User: The target is a Cu-Zn superoxide dismutase from Alphaproteobacteria, and the binder is a 79-residue minibinder.

Target sequence: MRITSTAILALCLSTMAAPALSQDEGGAMASATAALKGADGADHGSVMLKQTPNGVLLTLDLKDVPAGVHGFHIHETGKCAPDFKAAGGHFAEGKDHGFLAEGGPHPGDMPNIHVDDSGALKQEVLNTRISLNEGEDGYLMDEDGSAILIHSGADDYQSQPSGDAGDRIACGVIETN

Starting binder: MKVKIFKFLPDGSTEELESADEVRPSEPYYVEADGKKYIAVRRPSQPNIAKAWSADPSDDELSANIIIKDGKAEFKPLN

Predicted complex (target, then binder):
Amino acid sequence: MRITSTAILALCLSTMAAPALSQDEGGAMASATAALKGADGADHGSVMLKQTPNGVLLTLDLKDVPAGVHGFHIHETGKCAPDFKAAGGHFAEGKDHGFLAEGGPHPGDMPNIHVDDSGALKQEVLNTRISLNEGEDGYLMDEDGSAILIHSGADDYQSQPSGDAGDRIACGVIETN
Amino acid sequence: MKVKIFKFLPDGSTEELESADEVRPSEPYYVEADGKKYIAVRRPSQPNIAKAWSADPSDDELSANIIIKDGKAEFKPLN
């Protein structure tokens, strides 16, 4: 007796389980820290960077910053010493400087920080143009690295190449946690 | 144009390089070109170019590219 089986053949009902992409990953999102120091080595606090699905969230916990309005940028080289020009220019990826510039902004451009007479600042900034994930546009942690800088004056959001923000007064290399 | 490139020593003084081949990536250098003074750095991703800013702390604009090839440096002002 021969059983021609039909059967069963078919049947990978491939319920394509929802791709792992739709599930909790179980691990922490990428994060980084920059410890800001002045040219004399003075501690100016820190910036925490957290990867989110919607950009990188920066959390500023600053101290001993001169009162005023300061340009606050990511620079293209992960080096601060011996002078903060070692950090190179803004993290630009071929764009122009500034939120008011038609060819802007740089991915490293962010709003000015406003520091009162206490010299302290706690603030959050979401930057949607950068990433801590390798292979994404605005990736901060390639072989060049990156750094956070505070400038002496305000960014005007349009002067090329740096918003006429003045001297570099604090710098911190962005380091993955 | 003659370009002199100096490395920073730990005590903050400078020492002139014998060849532009000695320029290392991600290291700052002091540069003299045409009677002016600069701080230059080379990115690992751009091995033949060092970017130069004026050494004047109040001037934060990129001033020049320094093309490094075959042990030589060529100063290319941007303006």

What is the site like?

Reply: It consists mostly of target loops, with acidic E76, D83, E143 and D144, basic K79 and R168, and uncharged P82, G88 and G89. Target K85 and A86 are helical. All structures and outcomes here come from computed predictions rather than measurements.

User: What consequence do the binder replacements R43Q and D56W have for binding?

Reply: Predicted binding becomes weaker. Both loop positions lose their charge, but neither this mutant nor the starting binder can be placed reliably on the target, so contacts offer no explanation. The starting design stays.

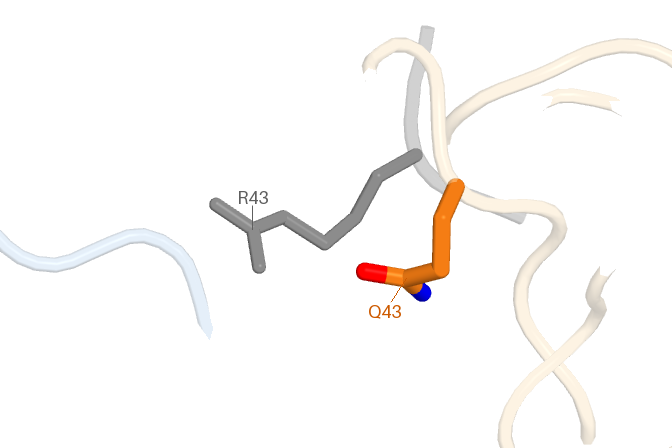
R43Q, with the old binder laid onto the new pose, the old side chain gray and the new one orange; target residues, otherwise blue, are too distant to appear. The close-ups each come from a single predicted structure, whose polar contacts are dashed; the discussion ignores those that don't recur across predictions.

User: Do W53Y and A55D sacrifice binding strength?

Reply: No, predicted strength improves, and both are kept. A credible pose emerges: Y53, on strand 5, rests against target K85 and G88 and hydrogen-bonds to the backbone of target G89. Loop residue D55 grazes target K85, whose charge may suit it. Either replacement could be responsible.

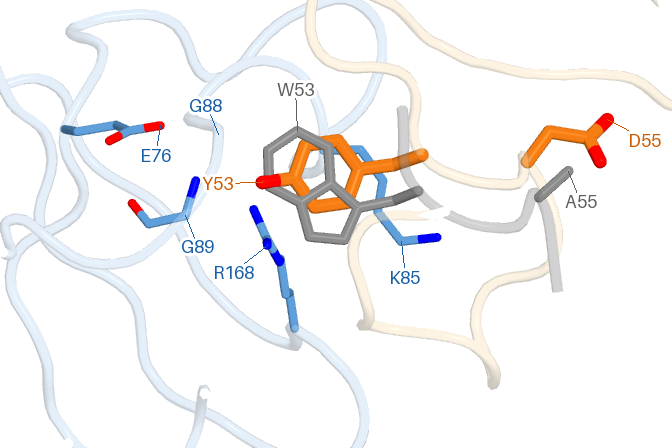
W53Y and A55D with target E76, K85, G88, G89 and R168.

User: Does the P28F, V41A, S54A mutant outperform the best design so far?

Reply: No, it is predicted to underperform badly, with no reliable pose. Previously, loop residue P28 lies against target P82 and A86, V41 on strand 4 meets target A86, and the backbone of S54 on strand 5 hydrogen-bonds to target K85. Phenylalanine may crowd this patch while alanine at 41 underfills it.

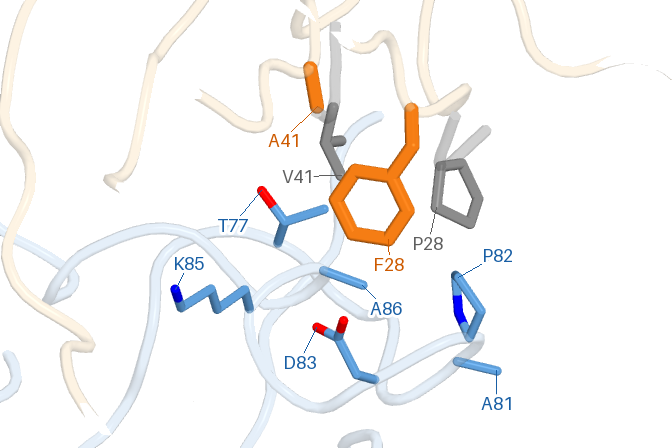
P28F and V41A with target residues including P82, K85 and A86.

User: After E27Q and P57K, does the binder bind more or less avidly?

Reply: Less avidly, the prediction suggests, and its placement becomes uncertain. The original loop residues make only glancing contact, E27 with target K79 and P57 with target K85 and D167. Losing an acid and adding a lysine near target lysines may be unfavorable.

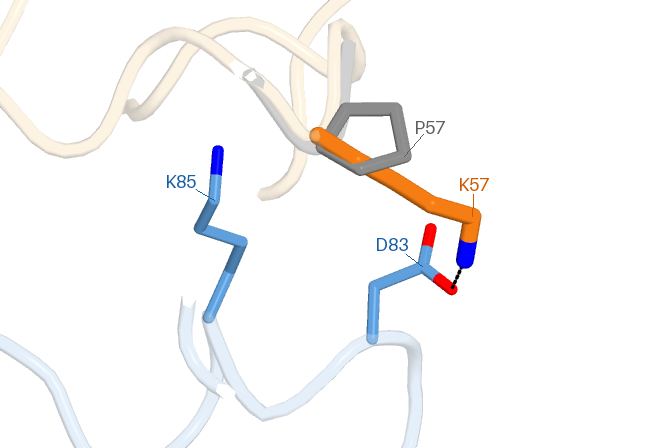
P57K with target D83 and K85.

User: What is the expected outcome of R43K and D60W?

Reply: Greatly diminished binding is expected, with no dependable pose. Both original loop residues form salt bridges, R43 with target E76 and D144, and D60 with target R168. Lysine keeps the charge but lacks arginine's broad hydrogen-bonding tip, and tryptophan cannot form a salt bridge. Either could contribute.

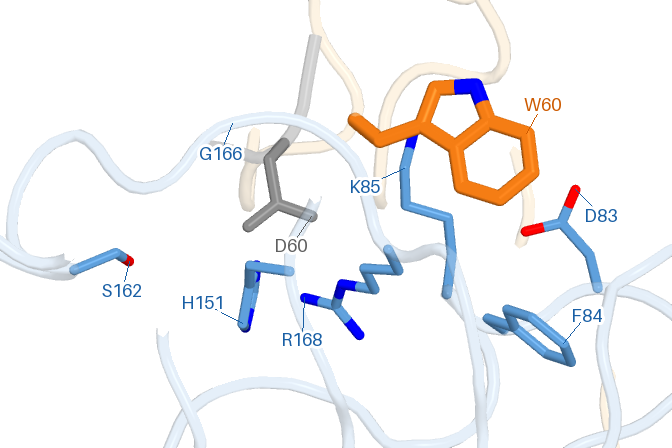
D60W laid onto the earlier pose, with target residues including K85, H151 and R168.

User: What do I39K and Y53A do to binding?

Reply: Computed binding becomes much weaker, and the pose is unresolved. I39, on strand 4, normally sits against target D83 and K85, where another lysine might be repelled by K85. Alanine at 53 also removes the ring covering target K85 and G88, along with its hydrogen bond.

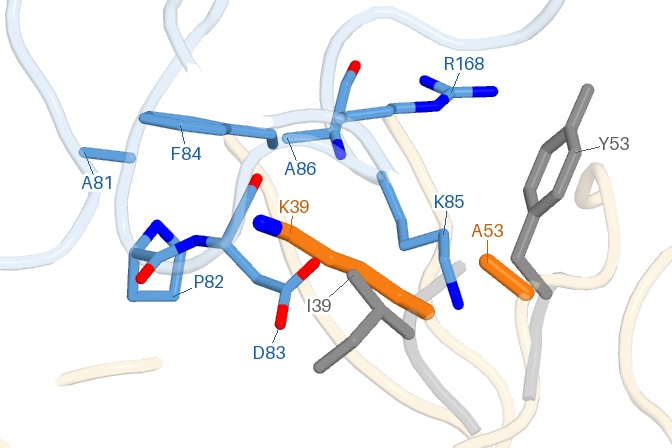
Y53A and I39K laid onto the earlier pose, with target residues including D83 and K85.

User: Do I39W and S58R cost binding strength?

Reply: Yes, a great deal of predicted strength is lost, along with any clear placement. Tryptophan may be too bulky for the space beside target D83 and K85. Loop residue S58 only brushes target D167, but arginine there could share the blame.

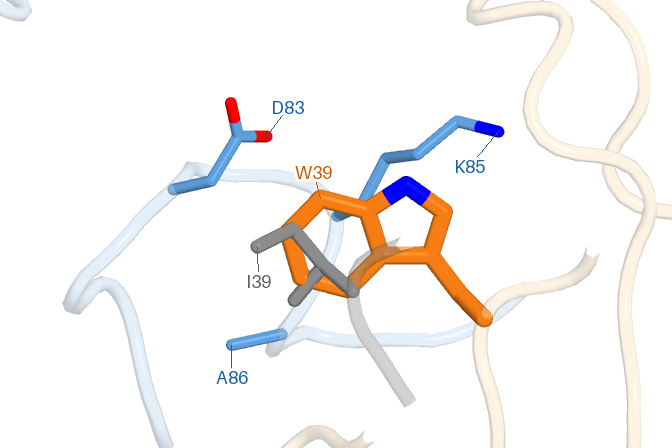
I39W with target D83, K85 and A86.

User: Is it correct that the F8V, P57E, S58K mutant outperforms the best design so far?

Reply: No, it underperforms in the prediction and has no trustworthy pose. Valine removes the strand 1 ring that lies against target P82, plausibly a useful aromatic contact with proline. Binder P57 and S58 only skim the target, though replacing proline could also loosen their loop.

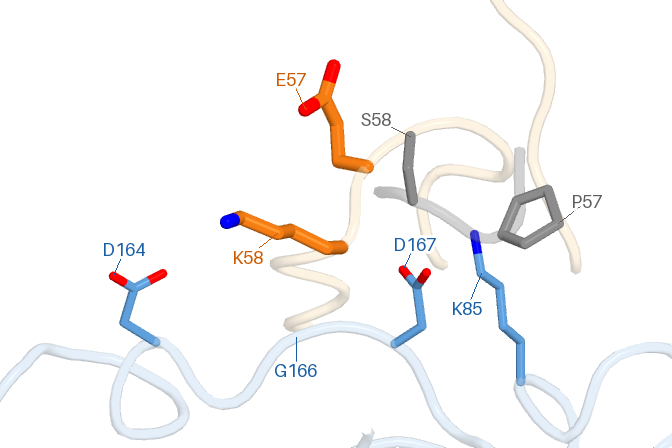
S58K and P57E with target K85, D164, G166 and D167.

User: With P28A and V41L, is binding more or less avid?

Reply: Apparently neither; predicted binding looks about the same, so the pair is not adopted. A28 keeps contact with target P82 but loses A86, while the longer L41 retains target A86 and reaches T77 and K79. The backbone of binder S45 gains a hydrogen bond to target E143. Gains and losses may cancel.

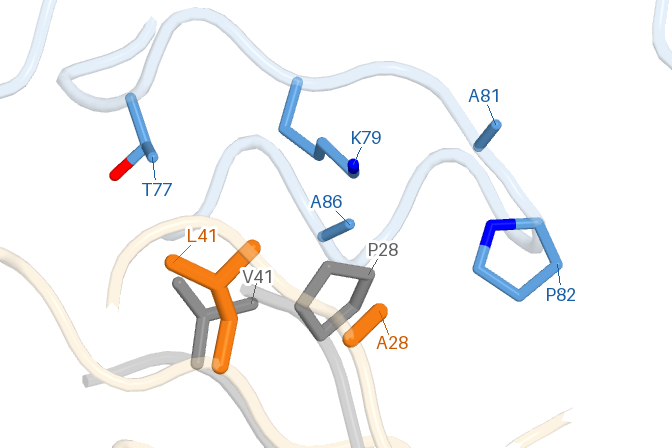
P28A and V41L with target T77, K79, A81, P82 and A86.

User: What should be expected from D21N and E61D?

Reply: Improved binding is expected, and both loop replacements carry forward. Position 21 has no consistent target contact before or after. The shorter D61 settles against target P161, whereas E61 has no stable partner. That contact may help, but its effect is not isolated.

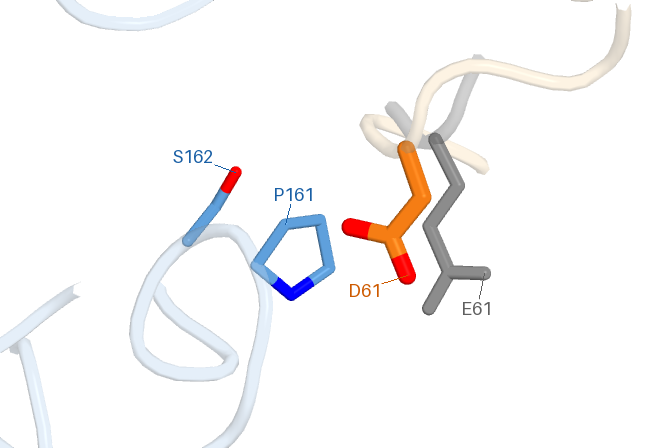
E61D with target P161 and S162.

User: What consequence do R43N and K51H have?

Reply: Modelled binding becomes much weaker. N43 loses the salt bridges to target E76 and D144, and H51, on strand 5, merely grazes target E76 where K51 forms a salt bridge. Binder P44 also loses its packing on target E143, and S45 its hydrogen bonds to target D144. New contacts, S26 against target D144 and a salt bridge from E27 to target K79, do not compensate. This acidic patch appears to need positive partners.

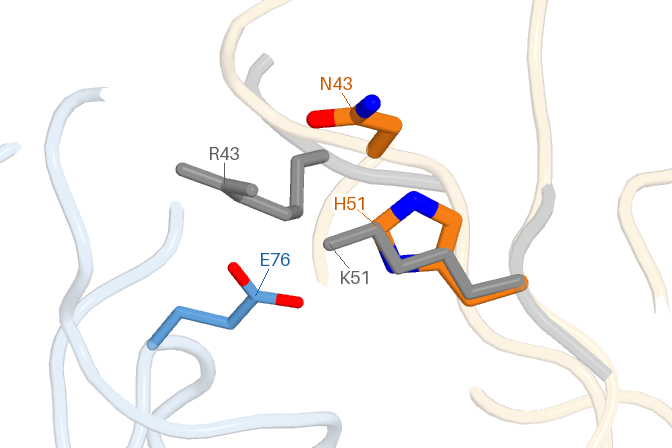
R43N and K51H with target E76, the old binder laid onto the new pose.

User: Do Y30L and N48D sacrifice binding strength?

Reply: No, computed strength improves, and both are retained. Neither position 30, on strand 3, nor position 48, in a loop, touches the target consistently before or after, so the contacts do not explain the gain.

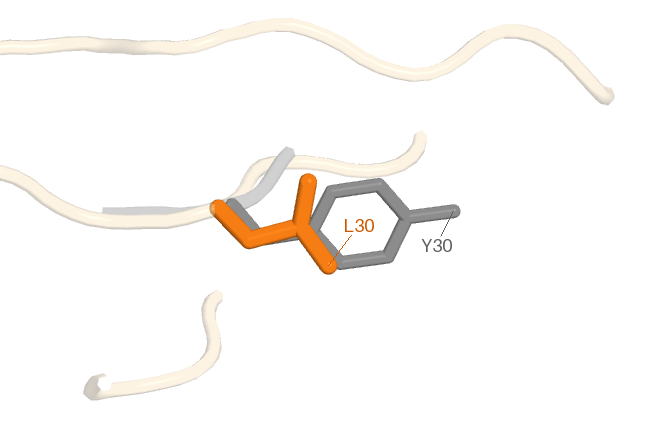
Y30L, with no target residue close enough to be drawn.

User: Does the E27Q, D60E mutant outperform the best design so far?

Reply: No, it is predicted to fall far short. Q27 loses the light contact with target K79. E60 keeps the salt bridge to target R168 and adds a backbone hydrogen bond, but no longer packs against it. Elsewhere, S26 gains a hydrogen bond to the backbone of target E143, and I39 reaches target A86. These contacts do not readily explain so large a drop.

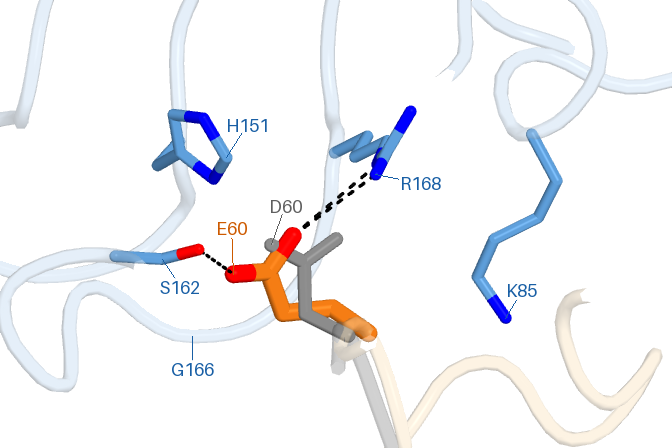
D60E with target K85, H151, S162, G166 and R168.

User: After I39K, S45Y and D59Q, does the binder hold on more or less avidly?

Reply: Far less avidly, by prediction, and without a settled pose. Lysine again replaces the isoleucine beside target D83 and K85. In the binder's loops, tyrosine may disrupt the hydrogen bonding of S45 to target D144, and glutamine removes the charge of D59, whose backbone bonds to target K85.

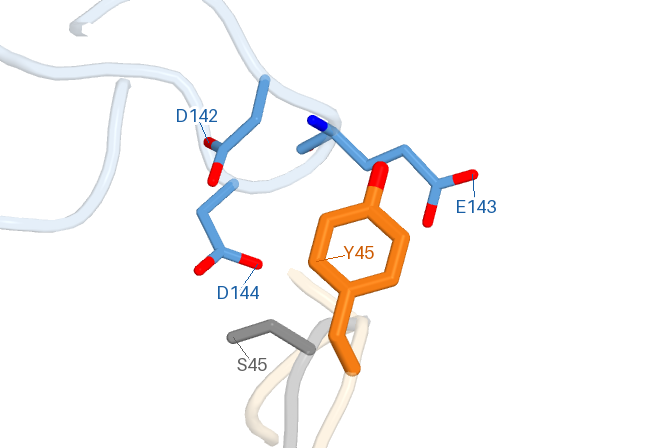
S45Y laid onto the earlier pose, with target D142, E143 and D144.

User: What is the expected outcome of F8Y and D59S?

Reply: Diminished binding is expected. Y8 still lies against target P82, and S59 keeps the backbone hydrogen bond to target K85, so the contacts leave the loss unexplained. Removing a negative charge near that lysine is one possible cause.

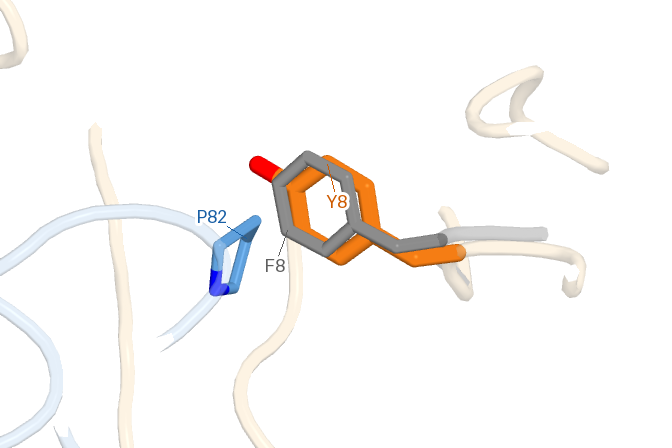
F8Y with target P82.

User: How do Y53L and D60S affect binding?

Reply: Predicted binding becomes much weaker, and no convincing pose remains. Leucine lacks the flat ring that covers target K85 and G88 and the hydroxyl that bonds to target G89. Serine gives up the salt bridge to target R168. Both losses may matter.

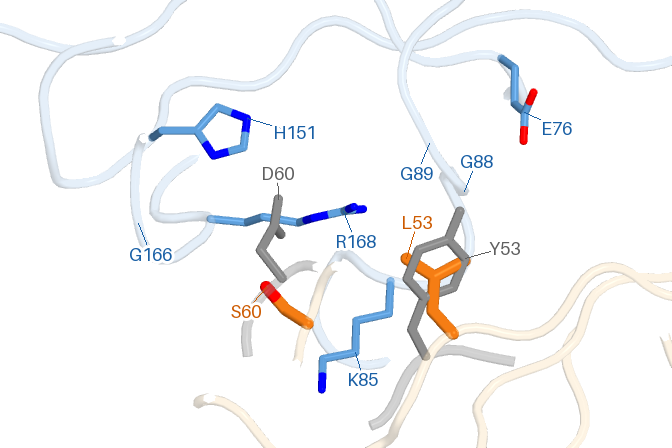
Y53L and D60S with target residues including K85, G88, G89 and R168.

User: Do F8D and I39V give up binding strength?

Reply: Yes, modelled strength falls sharply, and the placement becomes unreliable. Aspartate puts a charge where phenylalanine meets target P82, and valine shortens the side chain against target D83 and K85. Both plausibly reduce nonpolar packing.

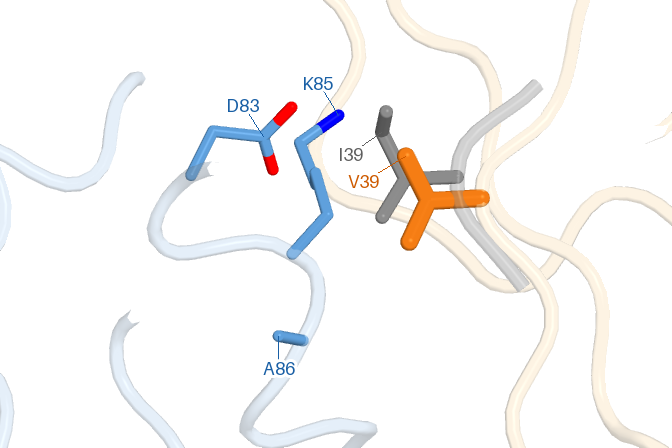
I39V with target D83, K85 and A86.

User: Is it correct that the S26G, R42S, Y53W mutant outperforms the best design so far?

Reply: Yes, it is predicted to do so by a wide margin, and all three are kept. Loop residue G26 makes a backbone hydrogen bond to target K79, where serine only skims target K79 and E143; glycine's flexibility may allow this. Loop position 42 has no stable contact either way. W53 covers target K85, G88 and G89, trading tyrosine's hydrogen bond for broader packing. Binder S45 gains a backbone hydrogen bond to target E143, while D61 leaves target P161. No single replacement can be credited.

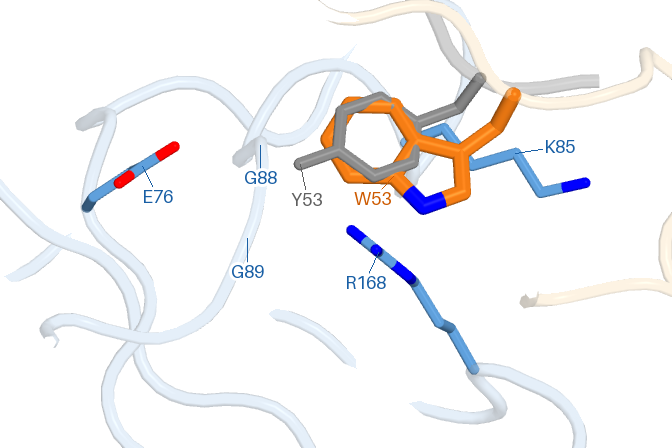
Y53W with target E76, K85, G88, G89 and R168.

User: Which design is best overall?

Reply: That last mutant: MKVKIFKFLPDGSTEELESANEVRPGEPYLVEADGKKYIAVSRPSQPDIAKAWSDDPSDDDLSANIIIKDGKAEFKPLN

It has a confidently modelled interface and far better predicted binding than the start. It carries D21N, S26G, Y30L, R42S, N48D, A55D and E61D, with position 53 back to its original tryptophan.

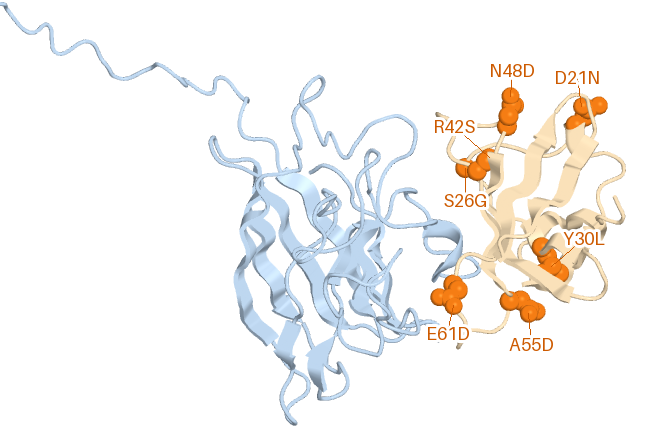
The final complex, target pale blue and binder pale orange, with side chains that differ from the start as orange spheres.

User: What does this target want from a binder?

Reply: The predictions favor nonpolar packing combined with matched charges. The packing comes from an aromatic ring at 53 over target K85, G88 and G89, phenylalanine at 8 on target P82, isoleucine at 39 against target D83 and K85, and modest nonpolar side chains at 28 and 41 around target P82 and A86.

For charges, they favor R43 and K51 facing target D144 and E76, D60 facing target R168, and E27 facing target K79. Binder loops add G26 beside target K79, and P44 and S45 against target E143 and D144, while the backbones of binder S54, D56 and D59 hydrogen-bond to target K85.

They disfavor mutants that remove the rings at 8 or 53, replace I39, put bulky rings at 28 or 45, or alter the salt-bridging residues, even conservatively. Because every mutant combines replacements, these preferences for individual positions remain inferences.